The target is V-type proton ATPase subunit F from Vanderwaltozyma polyspora.

Target sequence: MSVDKRTLIAVIGDEDTTTGLLLAGIGQITKETNEKNFFIYEDGKTTKEQILNNFINYTQERQDIAILLINQHIAEKIRSDIDNYTNAFPAILEIPSKDHPYDPEKDSVLKRVRRLFGE

Starting binder: NDDDKEFTPEEIEELVDMKEKGLDDLVEKLKEKGEKKGYSKEEVEKKAAEGFEKIQESFFNAIINKAKKKKALKKFKQ

Computed backbone of the complex, before any changes:
Amino acid sequence: MSVDKRTLIAVIGDEDTTTGLLLAGIGQITKETNEKNFFIYEDGKTTKEQILNNFINYTQERQDIAILLINQHIAEKIRSDIDNYTNAFPAILEIPSKDHPYDPEKDSVLKRVRRLFGE
Amino acid sequence: NDDDKEFTPEEIEELVDMKEKGLDDLVEKLKEKGEKKGYSKEEVEKKAAEGFEKIQESFFNAIINKAKKKKALKKFKQ
């Protein structure tokens, strides 16, 4: 089943966030495929297309990712794609970075929760 | 291959179940506030944002704590 195969956590984050997660034991390289389970965003270099391609890879092409951690300020660059994401797995968790605090008002999942009450 | 995996399927299920239960509980509490306790729409939306942020923080902290525990146990056994 999907949960039985999904044991990995992927990361899309800036260097500080990704490095901290790697030190905590999150975001490794899958040895069988030599695939990185993390993508480092570089301000001024990383394009929206690169962010989106990695998001699609982790959420749609990979079948072994259970949770995707993404800095919220990076998620903002592909917000429409995250808003349209409806799969149960992987779970998408928007996280703060050192310079970019978390704002729940921007979170795609909160928007869905609110639709349950507003209309 | 087990050495390469961050979590077992059971650990993933625990983490996801905790998050989903938290969200379900939040939704239930917000419906009660809006329908039975007369909270305004603005008050319900504020409580939703506050509760949601706590759930996301708890989920993230659970992920990190579990990863650190597994990493520490790995070093001890080697």
């Amino acid at each position: 089943m999907s949960v039985d195969k999904r044991t990995l956590i992927a990361v899309i984050g800036d260097e500080d966030t990704t490095t901290g997660l790697l030190l905590a034991g999150i975001g490794q390289i899958t040895k069988e495929t030599n695939e990185k389970n993390f993508f480092i965003y570089e301000d001024g270099k990383t394009t929206k297309e690169q962010i989106l391609n990695n998001f699609i890879n982790y959420t749609q092409e990979r079948q072994d990712i259970a949770i995707l951690l993404i800095n919220q300020h990076i998620a903002e660059k592909i917000r429409s794609d995250i808003d349209n994401y409806t799969n149960a797995f992987p779970a998408i968790l928007e996280i703060p970075s050192k310079d970019h605090p978390y704002d729940p008002e921007k979170d795609s999942v909160l928007k869905r929760v609110r639709r349950l009450f507003g209309e | 291959n087990d050495d390469d995996k961050e979590f077992t399927p059971e650990e993933i299920e625990e983490l996801v179940d905790m998050k989903e239960k938290g969200l379900d509980d939040l939704v239930e509490k917000l419906k009660e506030k809006g329908e039975k306790k007369g909270y305004s729409k603005e008050e319900v939306e504020k409580k939703a944002a506050e509760g949601f942020e706590k759930i996301q923080e708890s989920f993230f902290n659970a992920i990190i704590n579990k990863a650190k525990k597994k990493k520490a146990l790995k070093k001890f056994k080697q």

All structures and changes in binding described here are computed, not measured.

The first variant makes the swap D4→G in the binder's N-terminal loop, where the aspartate forms a salt bridge with target K31 and a backbone hydrogen bond to target Q28. The swap is predicted to boost binding, and this variant becomes the template for further swaps. G4 only grazes target L8, Q28 and I29, so the contacts do not explain the gain. Glycine may let the loop settle with less strain.

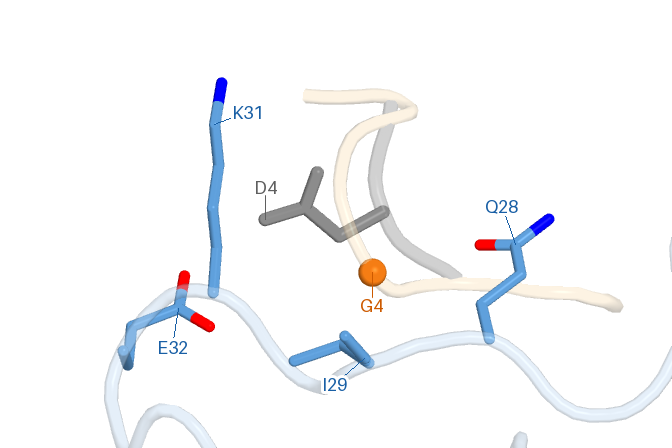
D4→G beside target Q28, I29, K31 and E32, with the old side chain gray, the new one orange and target residues blue. The close-ups each come from a single predicted structure, whose polar contacts are dashed; the text counts only contacts that most of the models share.

In K5→V/E42→K/E45→N, the old K5 rests on target T7. In the binder's second helix, E42 has no lasting contact and E45 makes a backbone hydrogen bond to target R114. Computed binding is essentially unchanged, and the template stays. V5 pairs its backbone with target G25 and N45 adds a hydrogen bond to target E119, but binder E6 loses target I9 and I26, so gains and losses may cancel.

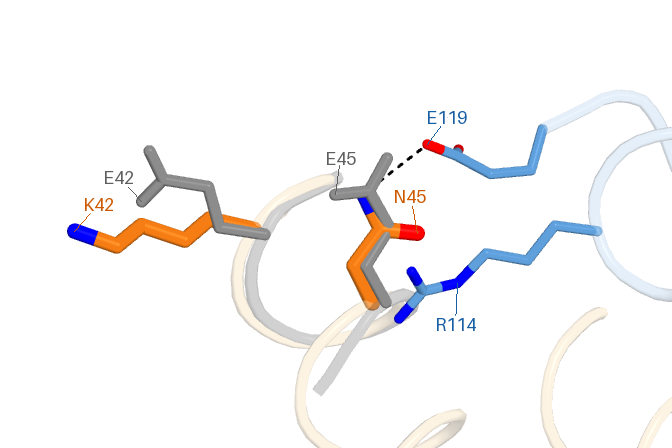
E45→N and E42→K, with target R114 and E119.

K5→D/Q56→N replaces the same lysine next to target T7 and shortens a second-helix glutamine that lies against target L93. Predicted affinity is far lower. This happens despite new hydrogen bonds, from D5 to target Q28 and from N56 to target Y102 and D107. Another acid in an already acidic loop could be costly, as could the shorter amide, but the two effects cannot be separated.

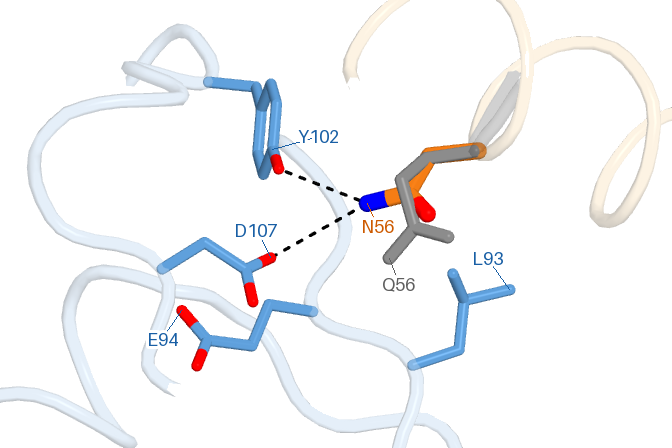
Q56→N among target L93, E94, Y102 and D107.

F52→V/E53→M/I64→V changes the second helix, where F52 touches target D107, V109 and L110, E53 lies on Y102 and P104, and I64 skims L21 and I26. The variant comes out slightly ahead in the prediction, and all three swaps enter the template. V52 trades target D107 for V113, M53 keeps the glutamate's partners, and V64 remains peripheral. In the first helix, binder E20 gains a salt bridge to target R112 and binder L23 reaches target V109. Plausibly the smaller valine lets the helices sit closer to the target, while methionine suits the tyrosine and proline rings.

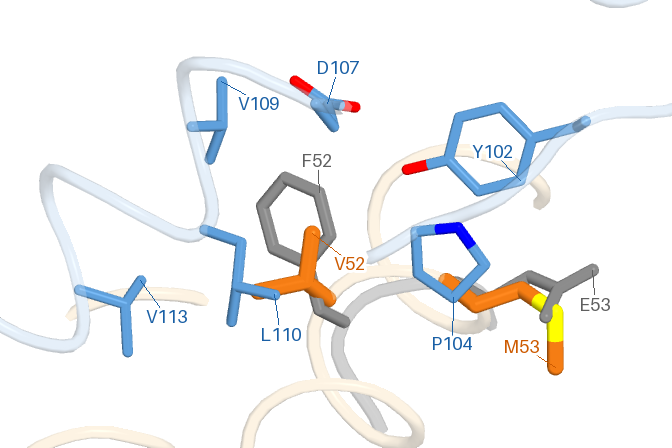
F52→V and E53→M against target Y102, P104, D107, V109, L110 and V113.

G4→D/E45→D/V52→F restores two starting residues and shortens an acid. In the template, G4 brushes target L8 and Q28, E45 sits near the like-charged target E119, and V52 contacts target V109, L110 and V113. The predicted effect is about neutral, so the template is kept. D4 regains its backbone bond to target Q28, and D45 makes one to R114 while staying near E119. F52 returns to its earlier partners, and the new contacts of binder E20 and L23 disappear. Position 52 therefore seems to tolerate either size.

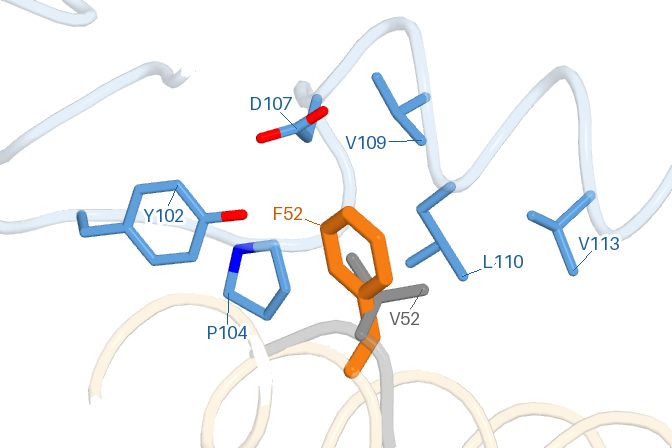
V52→F beside target D107, V109, L110 and V113.

D2→E/I12→E alters a loop residue with a backbone hydrogen bond to target K31 and a first-helix isoleucine resting on target A66. Computed binding goes down sharply. E2 hardly reaches K31, E12 lies against target R6 and A66, and binder E6 loses its bonds to the target backbone at I9 and G27. A charge at a nonpolar contact is the likelier cause, though neither swap is tested alone.

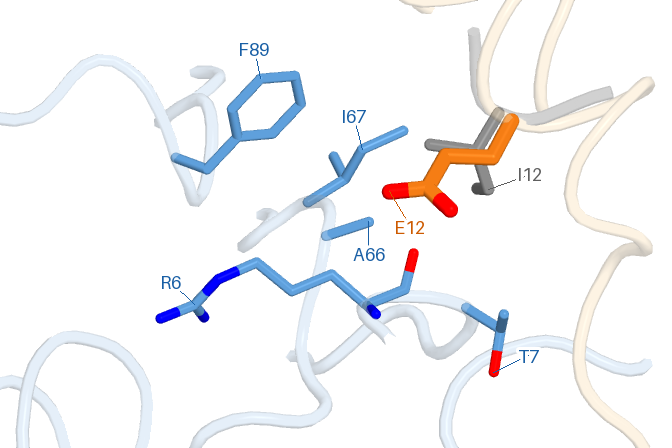
I12→E near target R6, T7, A66, I67 and F89.

I63→Y replaces a second-helix isoleucine that contacts target I67. The predicted effect is strongly negative. The complex cannot be modelled reliably, so the tyrosine's contacts are unknown. Its large ring and hydroxyl probably do not fit this aliphatic part of the target.

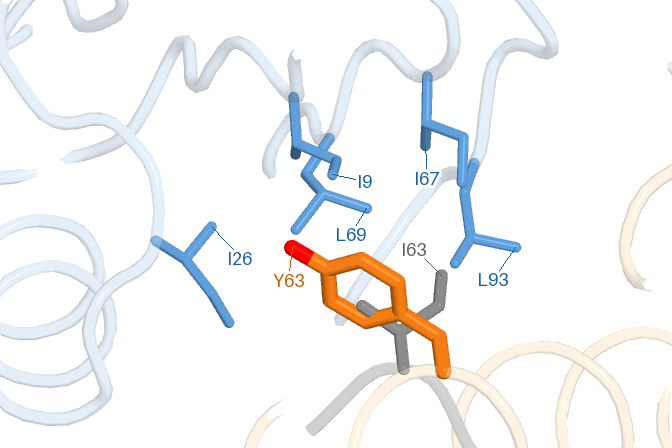
I63→Y with target I9, I26, I67, L69 and L93.

F7→N exchanges the loop phenylalanine that lies on target I9 for a small amide. It is predicted to diminish binding. N7 makes only glancing contact with target T7, and binder E6 again loses its bonds to the target backbone at I9 and G27. The ring likely anchors the loop on a hydrophobic strand residue, a role that new polar contacts nearby do not appear to fill.

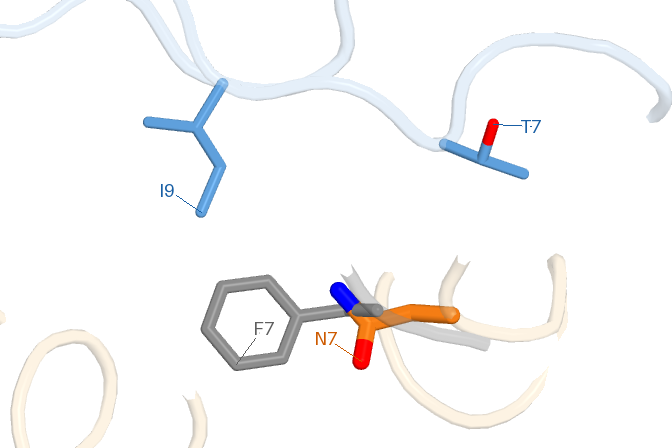
F7→N next to target T7 and I9.

K5→V/K19→R changes two lysines: K5 lightly touches target T7, L8 and Q28, and K19, in the first helix, sits close to the positive charge of target R112. Predicted affinity is higher, and both swaps join the template. V5 makes backbone hydrogen bonds with target G25 and Q28, while R19 bonds to the backbone of target I92. Valine favors an extended backbone, and arginine offers longer reach and more hydrogen-bond donors. Since V5 brought no net gain in its earlier combination, R19 may matter more, but no variant isolates it.

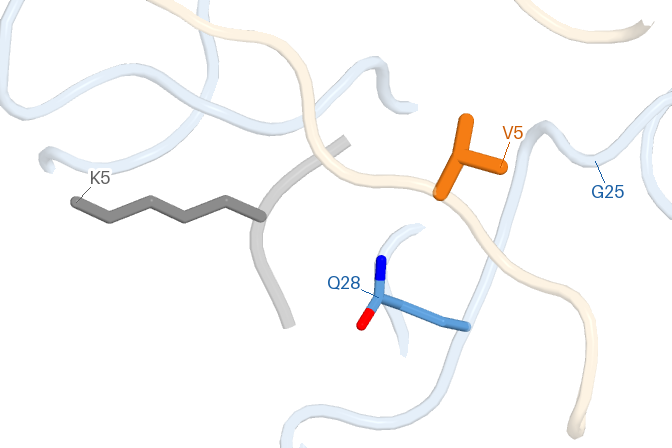
K5→V beside target G25 and Q28, with the old binder laid onto the new pose.

I12→T/V16→M/A67→I alters three nonpolar contacts: I12 on target V3 and A66, V16 on target I67 and F89, and A67 on target I26. The variant comes out behind in the prediction. T12 bonds to the backbone of target R6, M16 spreads onto target A66 and A91, and the new isoleucine stays on I26. Binder F60 and K68, however, lose their packing on target L21 and A24. The larger side chains may prop the helices away, or position 12 may again suffer from added polarity.

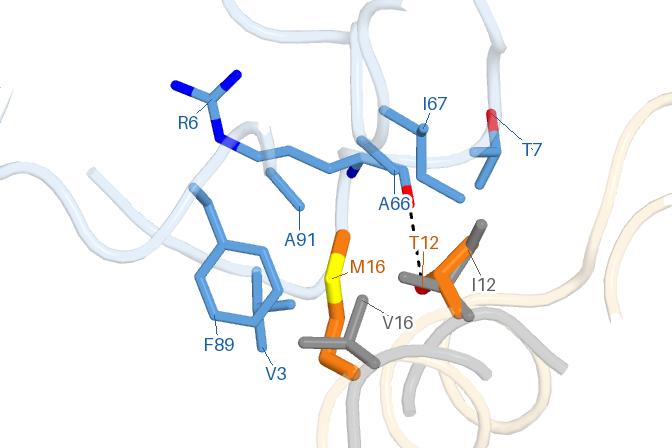
V16→M and I12→T among target V3, R6, A66, I67, F89 and A91.

G4→D/M53→E reverts the glycine that skims target G25, G27 and Q28 and the methionine lying on target Y102 and P104. Computed binding goes down slightly. E53 keeps the same partners and D4 forms a salt bridge with target K31, but binder V5 and F7 lose their backbone hydrogen bonds to the target. That pairing may be worth more than the salt bridge, although the loss of methionine could also contribute.

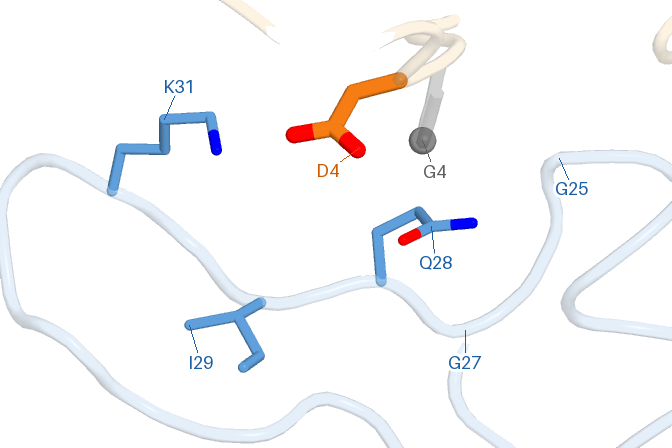
G4→D near target G25, G27, Q28, I29 and K31.

L26→W/F59→S enlarges a first-helix leucine that just reaches target V113 and shrinks a second-helix phenylalanine seated on target I67 and L93. The predicted effect is negative. W26 finds no stable partner, and S59 scarcely meets L93. Losing the ring that covers two hydrophobic strand residues is the probable cause, though the tryptophan may carry its own cost.

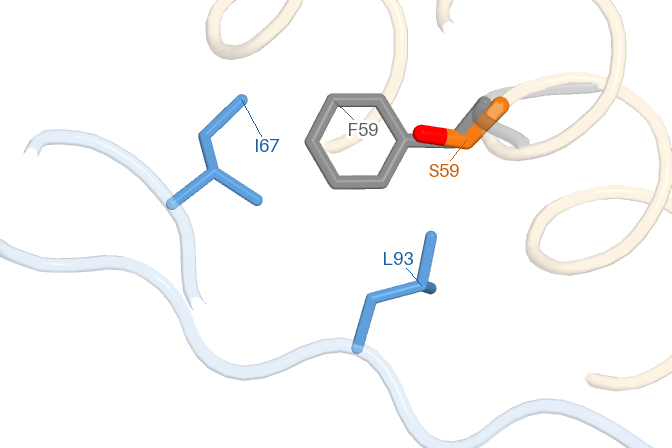
F59→S over target I67 and L93.

K68→F replaces a second-helix lysine that leans on target A24 and shares a backbone hydrogen bond with it. Predicted affinity holds about level, and the template keeps its lysine. F68 preserves the backbone bond, which suggests that the main chain matters more here than the side chain.

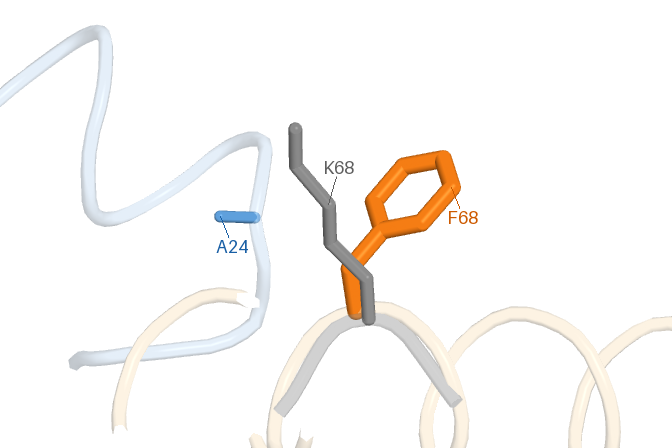
K68→F beside target A24.

G4→D/V5→S changes adjacent loop residues, with G4 lightly touching target G25, G27 and Q28 and V5 bonded through its backbone to G25 and Q28. The variant probably comes out behind in the prediction and is not kept. D4 settles against G25 and Q28, while S5 has no persistent contact. As in the previous G4→D variant, the backbone bonds at position 5 vanish, which could account for a loss.

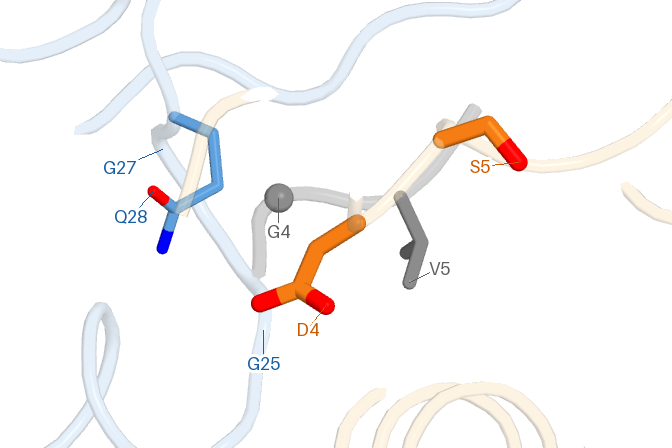
G4→D and V5→S with target G25, G27 and Q28.

The best design carries D4→G/K5→V/K19→R/F52→V/E53→M/I64→V. Its predicted binding is far stronger than that of the starting binder, and its interface is modelled with confidence.

Final binder: NDDGVEFTPEEIEELVDMREKGLDDLVEKLKEKGEKKGYSKEEVEKKAAEGVMKIQESFFNAIVNKAKKKKALKKFKQ

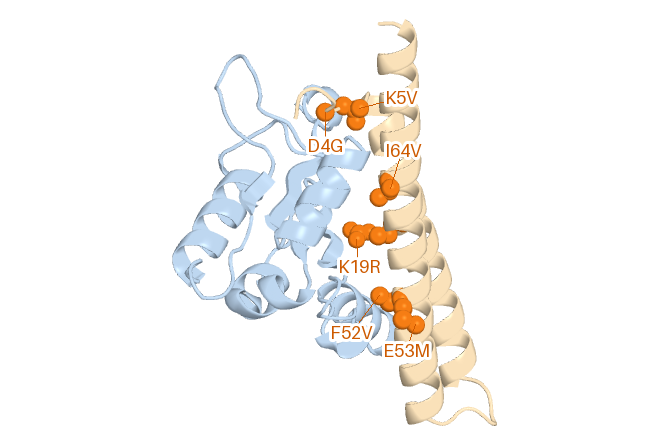
The whole final complex, with the target pale blue, the binder pale orange and side chains that differ from the start as orange spheres.

The predictions favor a binder that covers the target's hydrophobic strand residues with well-fitted nonpolar side chains: F7 on target I9, F59 on target I67 and L93, and I63 on target I67, with I12 on the neighboring target A66. Binder V16 and F60 extend this surface. Along the target's C-terminal region, binder V27, L30 and V44 meet F117, although none of them is varied. Binder position 52 accepts valine or phenylalanine, and methionine may have a small edge at 53.

Among polar contacts, the predictions appear to favor backbone hydrogen bonds. In the binder's loop, that suggests glycine at 4 and valine at 5, with positions 5 and 7 pairing with target G25 and T7. In the first helix, it suggests an arginine at 19 that reaches target I92.

The predictions argue against tyrosine at binder position 63 and asparagine at 7. With less certainty, because the swaps come in groups, they also disfavor polar residues at 12 and 59, aspartate or serine at 5, a shorter amide at 56, and extra bulk at 16 and 67. An added salt bridge or hydrogen bond is not by itself a sign of higher predicted affinity, particularly when hydrophobic packing or backbone pairing is lost.